Interviewer: The target is a DUF4262 domain-containing protein from Actinophytocola sp.

Target sequence: MCEICDGKTYEQARREMFARIAEHDYTKVSVRGEEEGDVIHPGVTYSVGLWAVHSAPELIVVGARGHAYEVVDAYARRVVSGERFRSGRLYRSFFGGVPALLQEVDRNQYDEWLCSAFQLYPDGDFPVLQLVWPNCYGSWPWEPGWEHCEPQPVLTATGMPDVDLPLPRRAG

Starting binder: HRTAAELRAEAEELAEEVMERLREELARASGRSPAALEDHVELAEIAISKNGTRAAILVRYKNGKYRLTVVPLSQ

Structure prediction before any mutation:
């Protein structure tokens, strides 16, 4: 994915990214999802710049389709205003009252999922949180039955969240 | 009322200040003098926001790592 960015294209993309960060304190990167036979490759959206400018973790959202931009913007605006978020906590303010987990992303996941962030952080030394949410049936991505939904891999070393389970379900 | 050339000139002056601060930071971390580290910090890129109010200054260290600093520009 990011492996094709090199030479003049790499420098041009980096310059444009920096100009957006200069203007907005961050920028967003989106990669469209795709289907390959029976396999669904989820799309992703993530921020770049919040760490450099505000010393706050970047945010990644996997799946979420048309909501990903709004969620990343909502997180980023709250970070810019001074709010800070912690890994392992549930938040109901990103998806219309639906509980969502903020989960620290494992550093070994960065090359696959956060490729364009390396234009700003080439050594991979930046923290990232993933916002993980349950489906409309109240199930979390690691729970039985999720295989019928668009994949939402949890970007930890194990694919499991670093919190005590089970998590609260949506109020019914 | 500010030209692109004026904004660029200010951003270049600020970039020199940023590089000097980063050399001092590196000197403190390594126990060396800033003068010995003059070639350890170099300017890689300056990008000015579309509204001309801020500049992003990218600095490259000798080890290949980057540091981005966003600074306000005079109005």
């Amino acid at each position: 994915m990011c492996e094709i960015c090199d030479g003049k294209t790499y420098e041009q993309a980096r310059r444009e990214m920096f100009a957006r960060i200069a203007e907005h304190d961050y920028t967003k990167v989106s990669v469209r999802g795709e289907e390959e036979g029976d396999v669904i490759h989820p799309g992703v959206t993530y921020s770049v710049g919040l760490w450099a400018v505000h010393s706050a973790p970047e945010l990644i959202v996997v799946g979420a389709r048309g909501h990903a931009y709004e969620v990343v913007d909502a997180y980023a605006r709250r970070v810019v205003s001074g709010e800070r978020f912690r890994s392992g906590r549930l938040y109901r303010s990103f998806f219309g009252g639906v509980p969502a987990l903020l989960q620290e992303v494992d550093r070994n996941q960065y090359d696959e999922w956060l490729c364009s962030a390396f234009q700003l952080y080439p050594d991979g030394d930046f923290p990232v949180l993933q916002l993980v949410w349950p489906n409309c049936y109240g199930s979390w991505p690691w729970e039985p039955g999720w295989e019928h939904c668009e994949p939402q891999p949890v970007l930890t070393a194990t694919g499991m969240p670093d919190v005590d389970l089970p998590l609260p379900r949506r109020a019914g | 009322h500010r030209t692109a050339a004026e904004l660029r000139a200010e951003a270049e002056e600020l970039a020199e200040e940023v590089m000097e601060r980063l050399r001092e930071e590196l000197a403190r971390a390594s126990g060396r003098s800033p003068a010995a580290l003059e070639d350890h910090v170099e300017l890689a890129e300056i990008a000015i926001s579309k509204n001309g109010t801020r500049a992003a200054i990218l600095v490259r260290y000798k080890n290949g790592k980057y540091r981005l600093t966003v600074v306000p520009l005079s109005q």

Designer: Every structure here, and every gain, loss or tie, is computed rather than measured.

Interviewer: What happens with E to P at position 45 of the binder?

Designer: E45, in the first strand, rests against target R15 and F18 and forms a salt bridge with R15. The mutant is predicted to bind worse, with no reliable placement on the target. Proline removes the charge and a backbone NH, so it may disturb both bridge and strand.

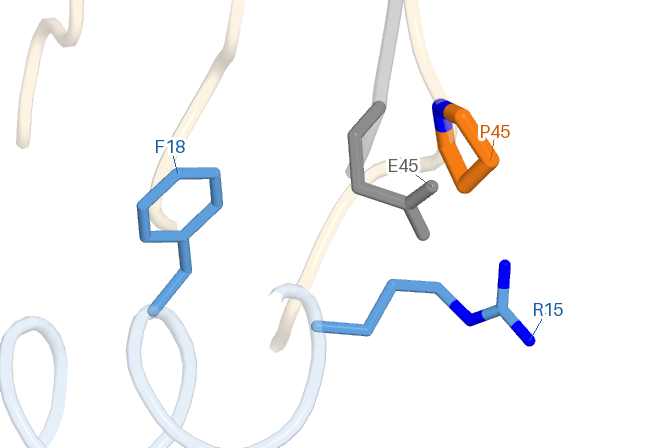
E to P at position 45 near target R15 and F18, with the old side chain gray, the new one orange and target residues blue. Only one of the repeated predictions is pictured each time, with dashes for its possible hydrogen bonds; the text goes by what most predictions agree on, which may be fewer bonds.

Interviewer: And R to Q at position 54?

Designer: R54, in the second strand, touches target A22, hydrogen-bonds to its backbone and pairs with target D25. Predicted binding is worse, and the pose is uncertain. Shorter, neutral glutamine cannot form that salt bridge, which probably matters.

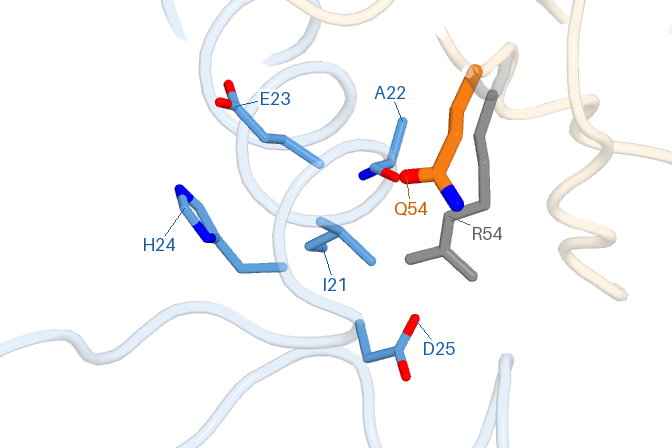
R to Q at position 54, with target A22 and D25.

Interviewer: What about A to L at position 47 with K to R at position 50?

Designer: A47, in the first strand, lies against target F18 and A19, while the backbone of loop residue K50 hydrogen-bonds to target E23. The pair is predicted to bind worse, without a dependable pose. Leucine may crowd the target helix, but neither mutation is isolated.

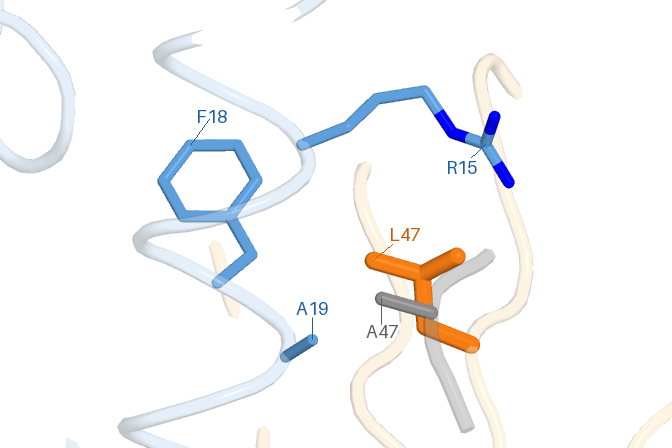
A to L at position 47, with target R15, F18 and A19.

Interviewer: How about N to S at position 51 with Y to D at position 66?

Designer: Loop residue N51 only grazes target E23, and Y66, in the third strand, leans on target P122. This mutant is predicted to bind far better and becomes the baseline. S51 hydrogen-bonds to target E23 through both backbone and side chain. Binder S49 gains a bond to E23 too, and binder R54 one to its backbone. D66 merely brushes target R14, L120 and P122. The network around E23 is a plausible cause, since small hydroxyl groups suit a carboxylate, though the mutations come together.

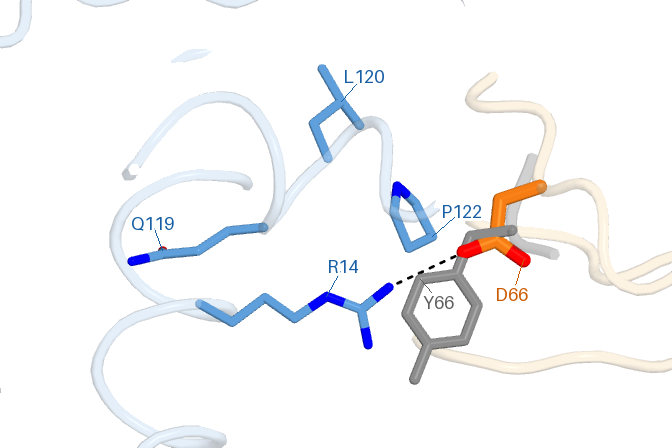
Y to D at position 66, with target R14, L120 and P122.

Interviewer: From there, S to L at position 49 and A to I at position 55?

Designer: S49 contacts target A22 and hydrogen-bonds to E23; A55, in the second strand, skims target A22. Predicted binding is about the same, so the baseline stays. The binder shifts: L49 meets target A22 and V53, while I55 has no lasting contact. New hydrogen bonds to the target backbone may offset losses such as the salt bridge to target R15.

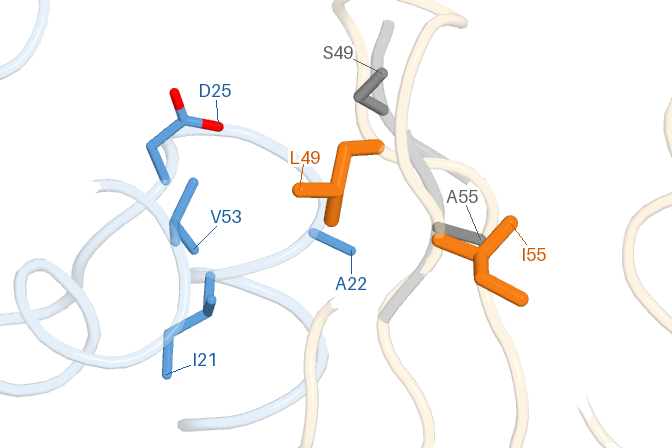
S to L at position 49 and A to I at position 55 near target A22 and V53, with the old binder laid onto the new pose.

Interviewer: Take A to Y at position 47 with L to I at position 68.

Designer: A47 faces target F18 and A19, and L68, in the third strand, nestles against target I21, A52 and L120. The mutant is predicted to bind far worse, and no convincing complex emerges. Tyrosine is probably too bulky, although branched isoleucine could also fit poorly.

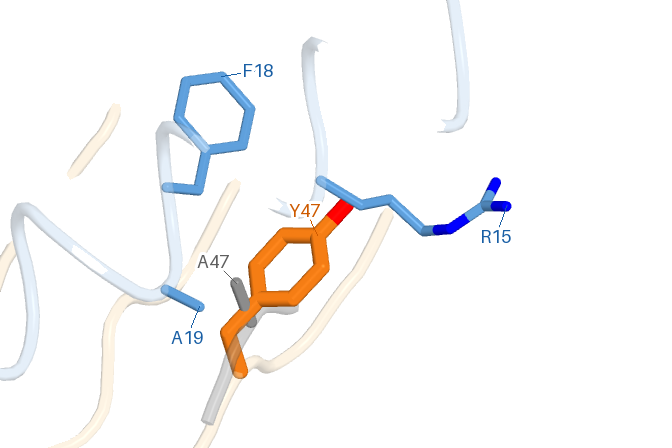
A to Y at position 47, with target F18 and A19.

Interviewer: What of L to H at position 22 with D to Q at position 66?

Designer: Binder L22, in the first helix, has no stable target contact, and D66 hardly reaches target R14, L120 and P122. This one is predicted to bind better, and both mutations join the baseline. Q66 hydrogen-bonds to the backbone of target Q119 and rests on P122, while binder L68 picks up target F18. H22 still lacks a target partner, so glutamine's longer, neutral side chain is the likelier contributor, though that is unproven.

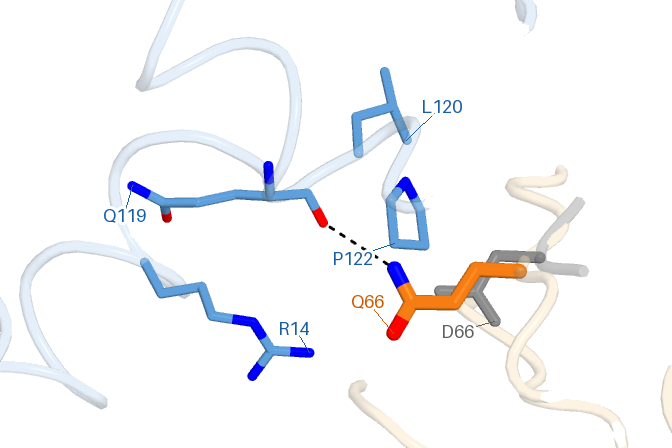
D to Q at position 66, with target Q119 and P122.

Interviewer: And A to E at position 5?

Designer: A5, in the first helix, makes no regular contact with the target. Predicted binding is essentially unchanged, and the mutation is not kept. E5 makes none either, which probably explains the tie.

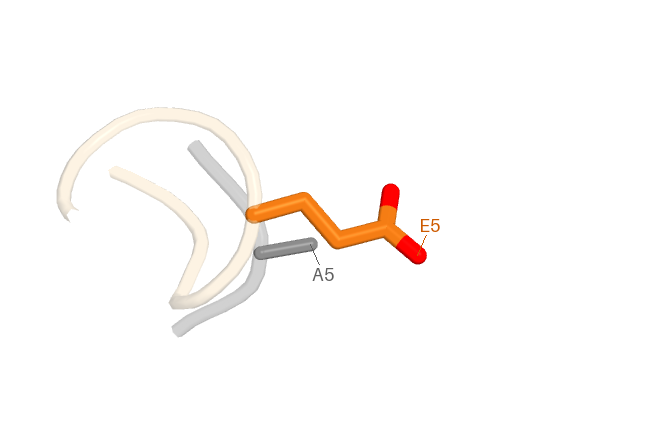
A to E at position 5, with no target residue close enough to draw.

Interviewer: Suppose E to P at position 45 comes with A to I at position 47.

Designer: In this baseline E45 bridges to target R14 and R15 and touches F18; A47 meets target F18 and A19. The combination is predicted to bind far worse. I47 contacts target R15, F18 and A19, but P45 scarcely reaches R15, and binder K65 loses its salt bridge to target D123. Lost charge pairing likely hurts, and isoleucine's bulk may add to it.

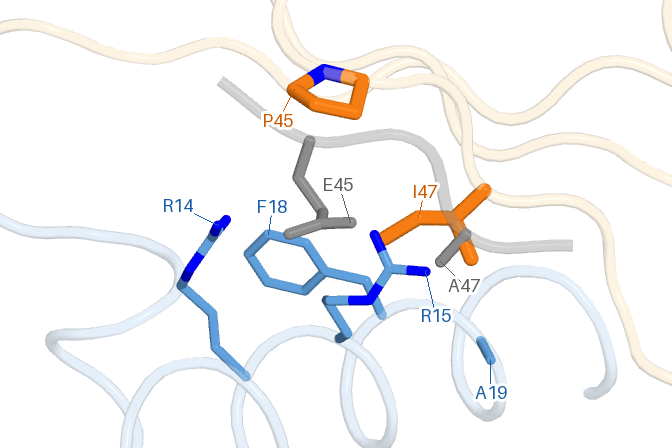
E to P at position 45 and A to I at position 47, with target R14, R15, F18 and A19.

Interviewer: How do R to L at position 54 and K to N at position 65 fare?

Designer: R54 holds target A22 and D25, and K65, in the third strand, pairs with target D123. Modelled binding is far worse, with no trustworthy pose. Both acidic target residues lose their positive partners, a likely cost that cannot be divided between the mutations.

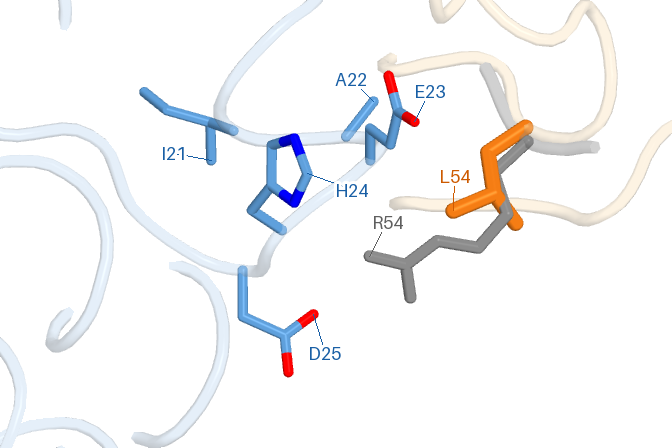
R to L at position 54, with target A22 and D25.

Interviewer: What about S to D at position 51 with Q to Y at position 66?

Designer: S51 hydrogen-bonds to target E23, and Q66 engages target Q119 and P122. The mutant is predicted to bind far worse and cannot be placed reliably. Aspartate may repel E23, and tyrosine may forfeit glutamine's bond to the target backbone.

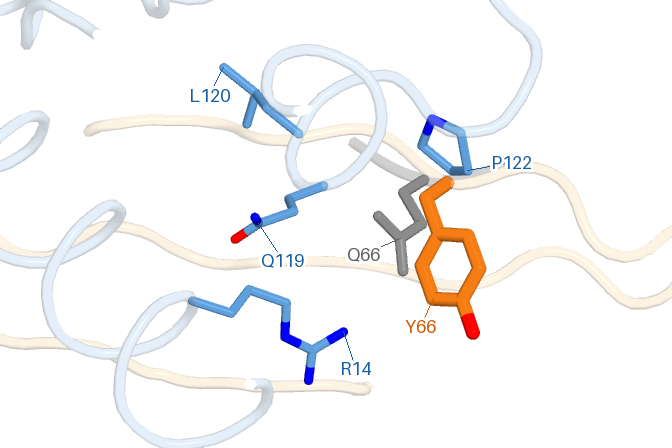
Q to Y at position 66, with target Q119 and P122.

Interviewer: And A to N at position 47 alone?

Designer: A47 sits against target F18 and A19. Predicted binding is far worse. N47 keeps only F18, and binder L68 loses its contact with that ring. This spot seems to need a small side chain, consistent with every larger replacement so far.

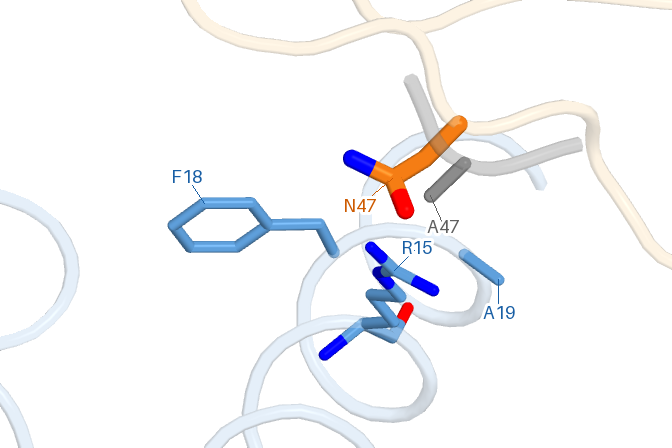
A to N at position 47, with target F18 and A19.

Interviewer: Consider S to N at position 51 with Q to Y at position 66.

Designer: That puts the starting residues in place of those bonding to target E23 and Q119. It is predicted to bind far worse. N51 touches target E23 and Y66 touches target P122, but neither hydrogen-bonds, and binder S49 loses its bond to E23. Contact alone apparently cannot replace those polar links.

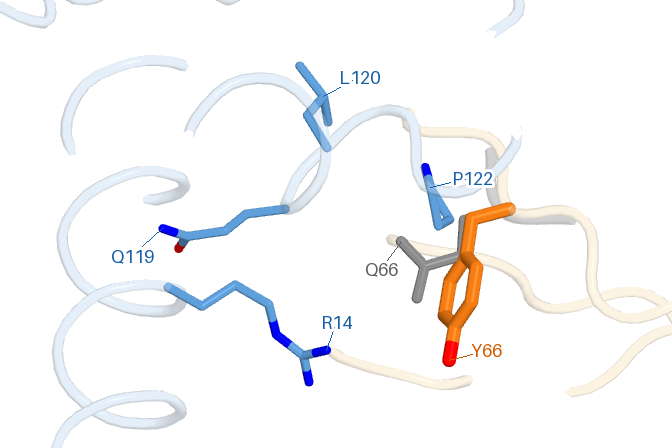
Q to Y at position 66, with target Q119, L120 and P122.

Interviewer: What follows from G to L at position 64 with Q to R at position 66?

Designer: G64, in the third strand, lightly touches target P122; Q66 rests on that proline and bonds to target Q119. The pair is predicted to bind far worse. R66 preserves both contacts but brings a positive charge near target R14, while L64 adds no contact. Repulsion may be responsible, as may losing glycine's backbone freedom.

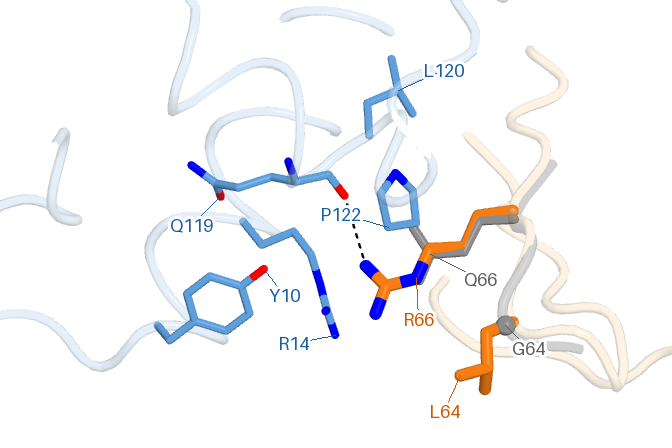
G to L at position 64 and Q to R at position 66, with target R14, Q119 and P122.

Interviewer: And E to R at position 12?

Designer: E12, in the first helix, has no persistent target partner. The mutant is predicted to bind about as well, and the baseline stands. R12 finds no partner either, so the interface probably feels little of the charge reversal.

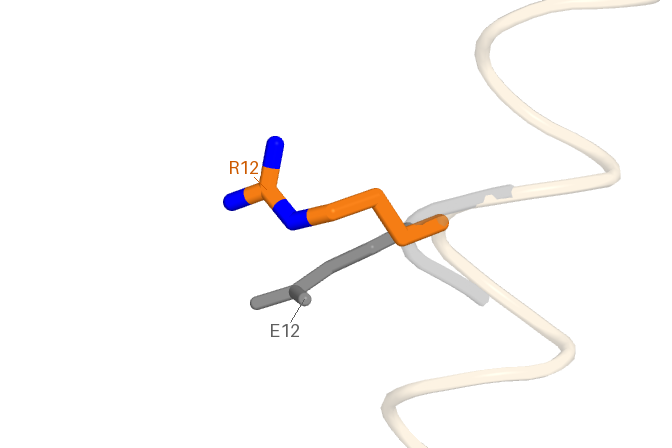
E to R at position 12, with no target residue near enough to show.

Interviewer: How about E to D at position 45 with A to L at position 55?

Designer: E45 bridges to target R14 and R15 and lies along R15 and F18; A55 grazes target A22. Computed binding is far worse. D45 retains both bridges and F18 but no longer packs against R15, and L55 still only grazes A22. Glutamate's length may matter, or leucine may strain the binder; these small contact changes do not fully explain the drop.

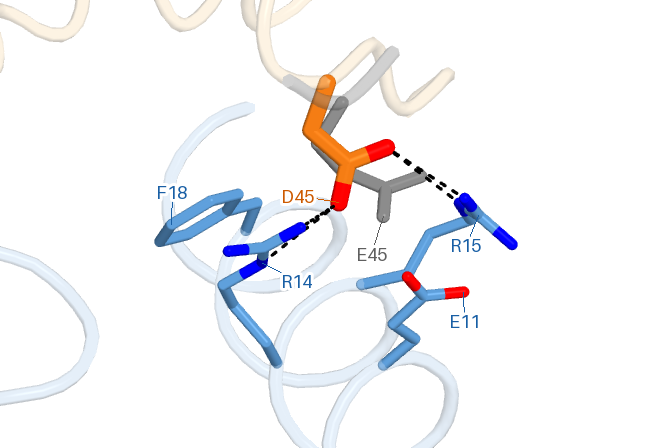
E to D at position 45, with target R14, R15 and F18.

Interviewer: What does A to L at position 56 do?

Designer: A56, in the second strand, fits against target F18 and A22. This mutant is predicted to bind far worse. L56 also reaches target I21, but the binder loses E45's bridge to target R15, A47's contact with target A19 and L68's with target F18. The larger side chain probably wedges the surfaces apart.

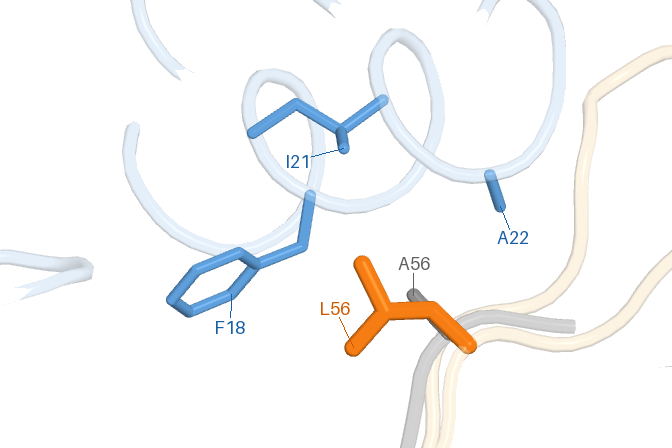
A to L at position 56, with target F18, I21 and A22.

Interviewer: And I to L at position 46?

Designer: I46, in the first strand, has only fleeting contact with target R15. The mutant is predicted to bind better and becomes the baseline. L46 is just as peripheral, but the backbone of binder A44 now hydrogen-bonds to target R14, and binder L68 gains contact with target A52. The effect looks indirect, perhaps a small adjustment of the strand.

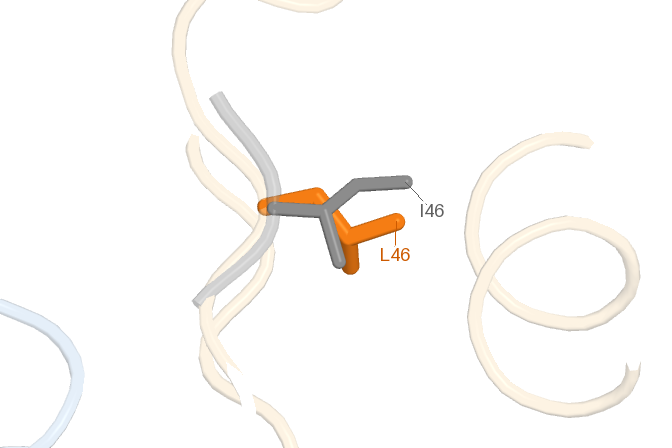
I to L at position 46, with no target residue close enough to draw.

Interviewer: Which design comes out best overall?

Designer: That last mutant, which is predicted to bind far better than the start and has a confidently modelled interface. It carries L to H at position 22, I to L at position 46, N to S at position 51 and Y to Q at position 66.

Final binder: HRTAAELRAEAEELAEEVMERHREELARASGRSPAALEDHVELAELAISKSGTRAAILVRYKNGKQRLTVVPLSQ

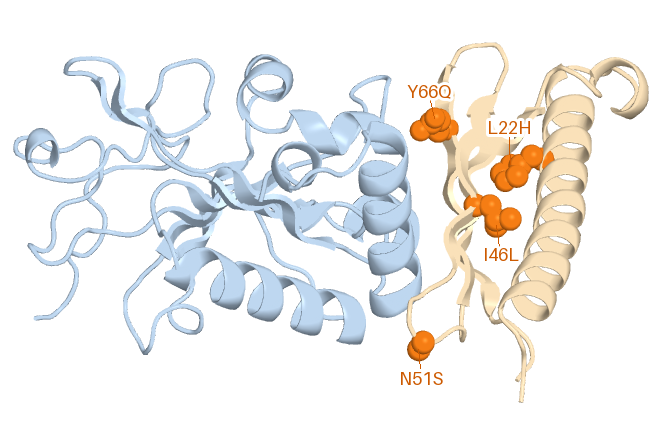
The final complex, with the target pale blue, the binder pale orange and side chains that differ from the start as orange spheres.

Interviewer: So what does this target want from a binder?

Designer: The predictions favor a sheet lying close against the target helix bearing F18, A19 and A22. That means small alanines at binder positions 47 and 56, with leucines at 58 and 68 covering target F18.

Around that patch, they favor matched charges: binder E45 for target R14 and R15, binder R54 for target D25, and binder K65 for target D123. Binder serines at 49 and 51 supply hydrogen bonds to target E23, and neutral glutamine at 66 reaches the target backbone at Q119 and L120. Leucine is preferred over isoleucine at binder position 46.

They argue against bulk at binder positions 47 and 56. With less certainty, because those mutations mostly come in pairs, they also disfavor removing the salt bridges or placing like charges beside target E23 or R14.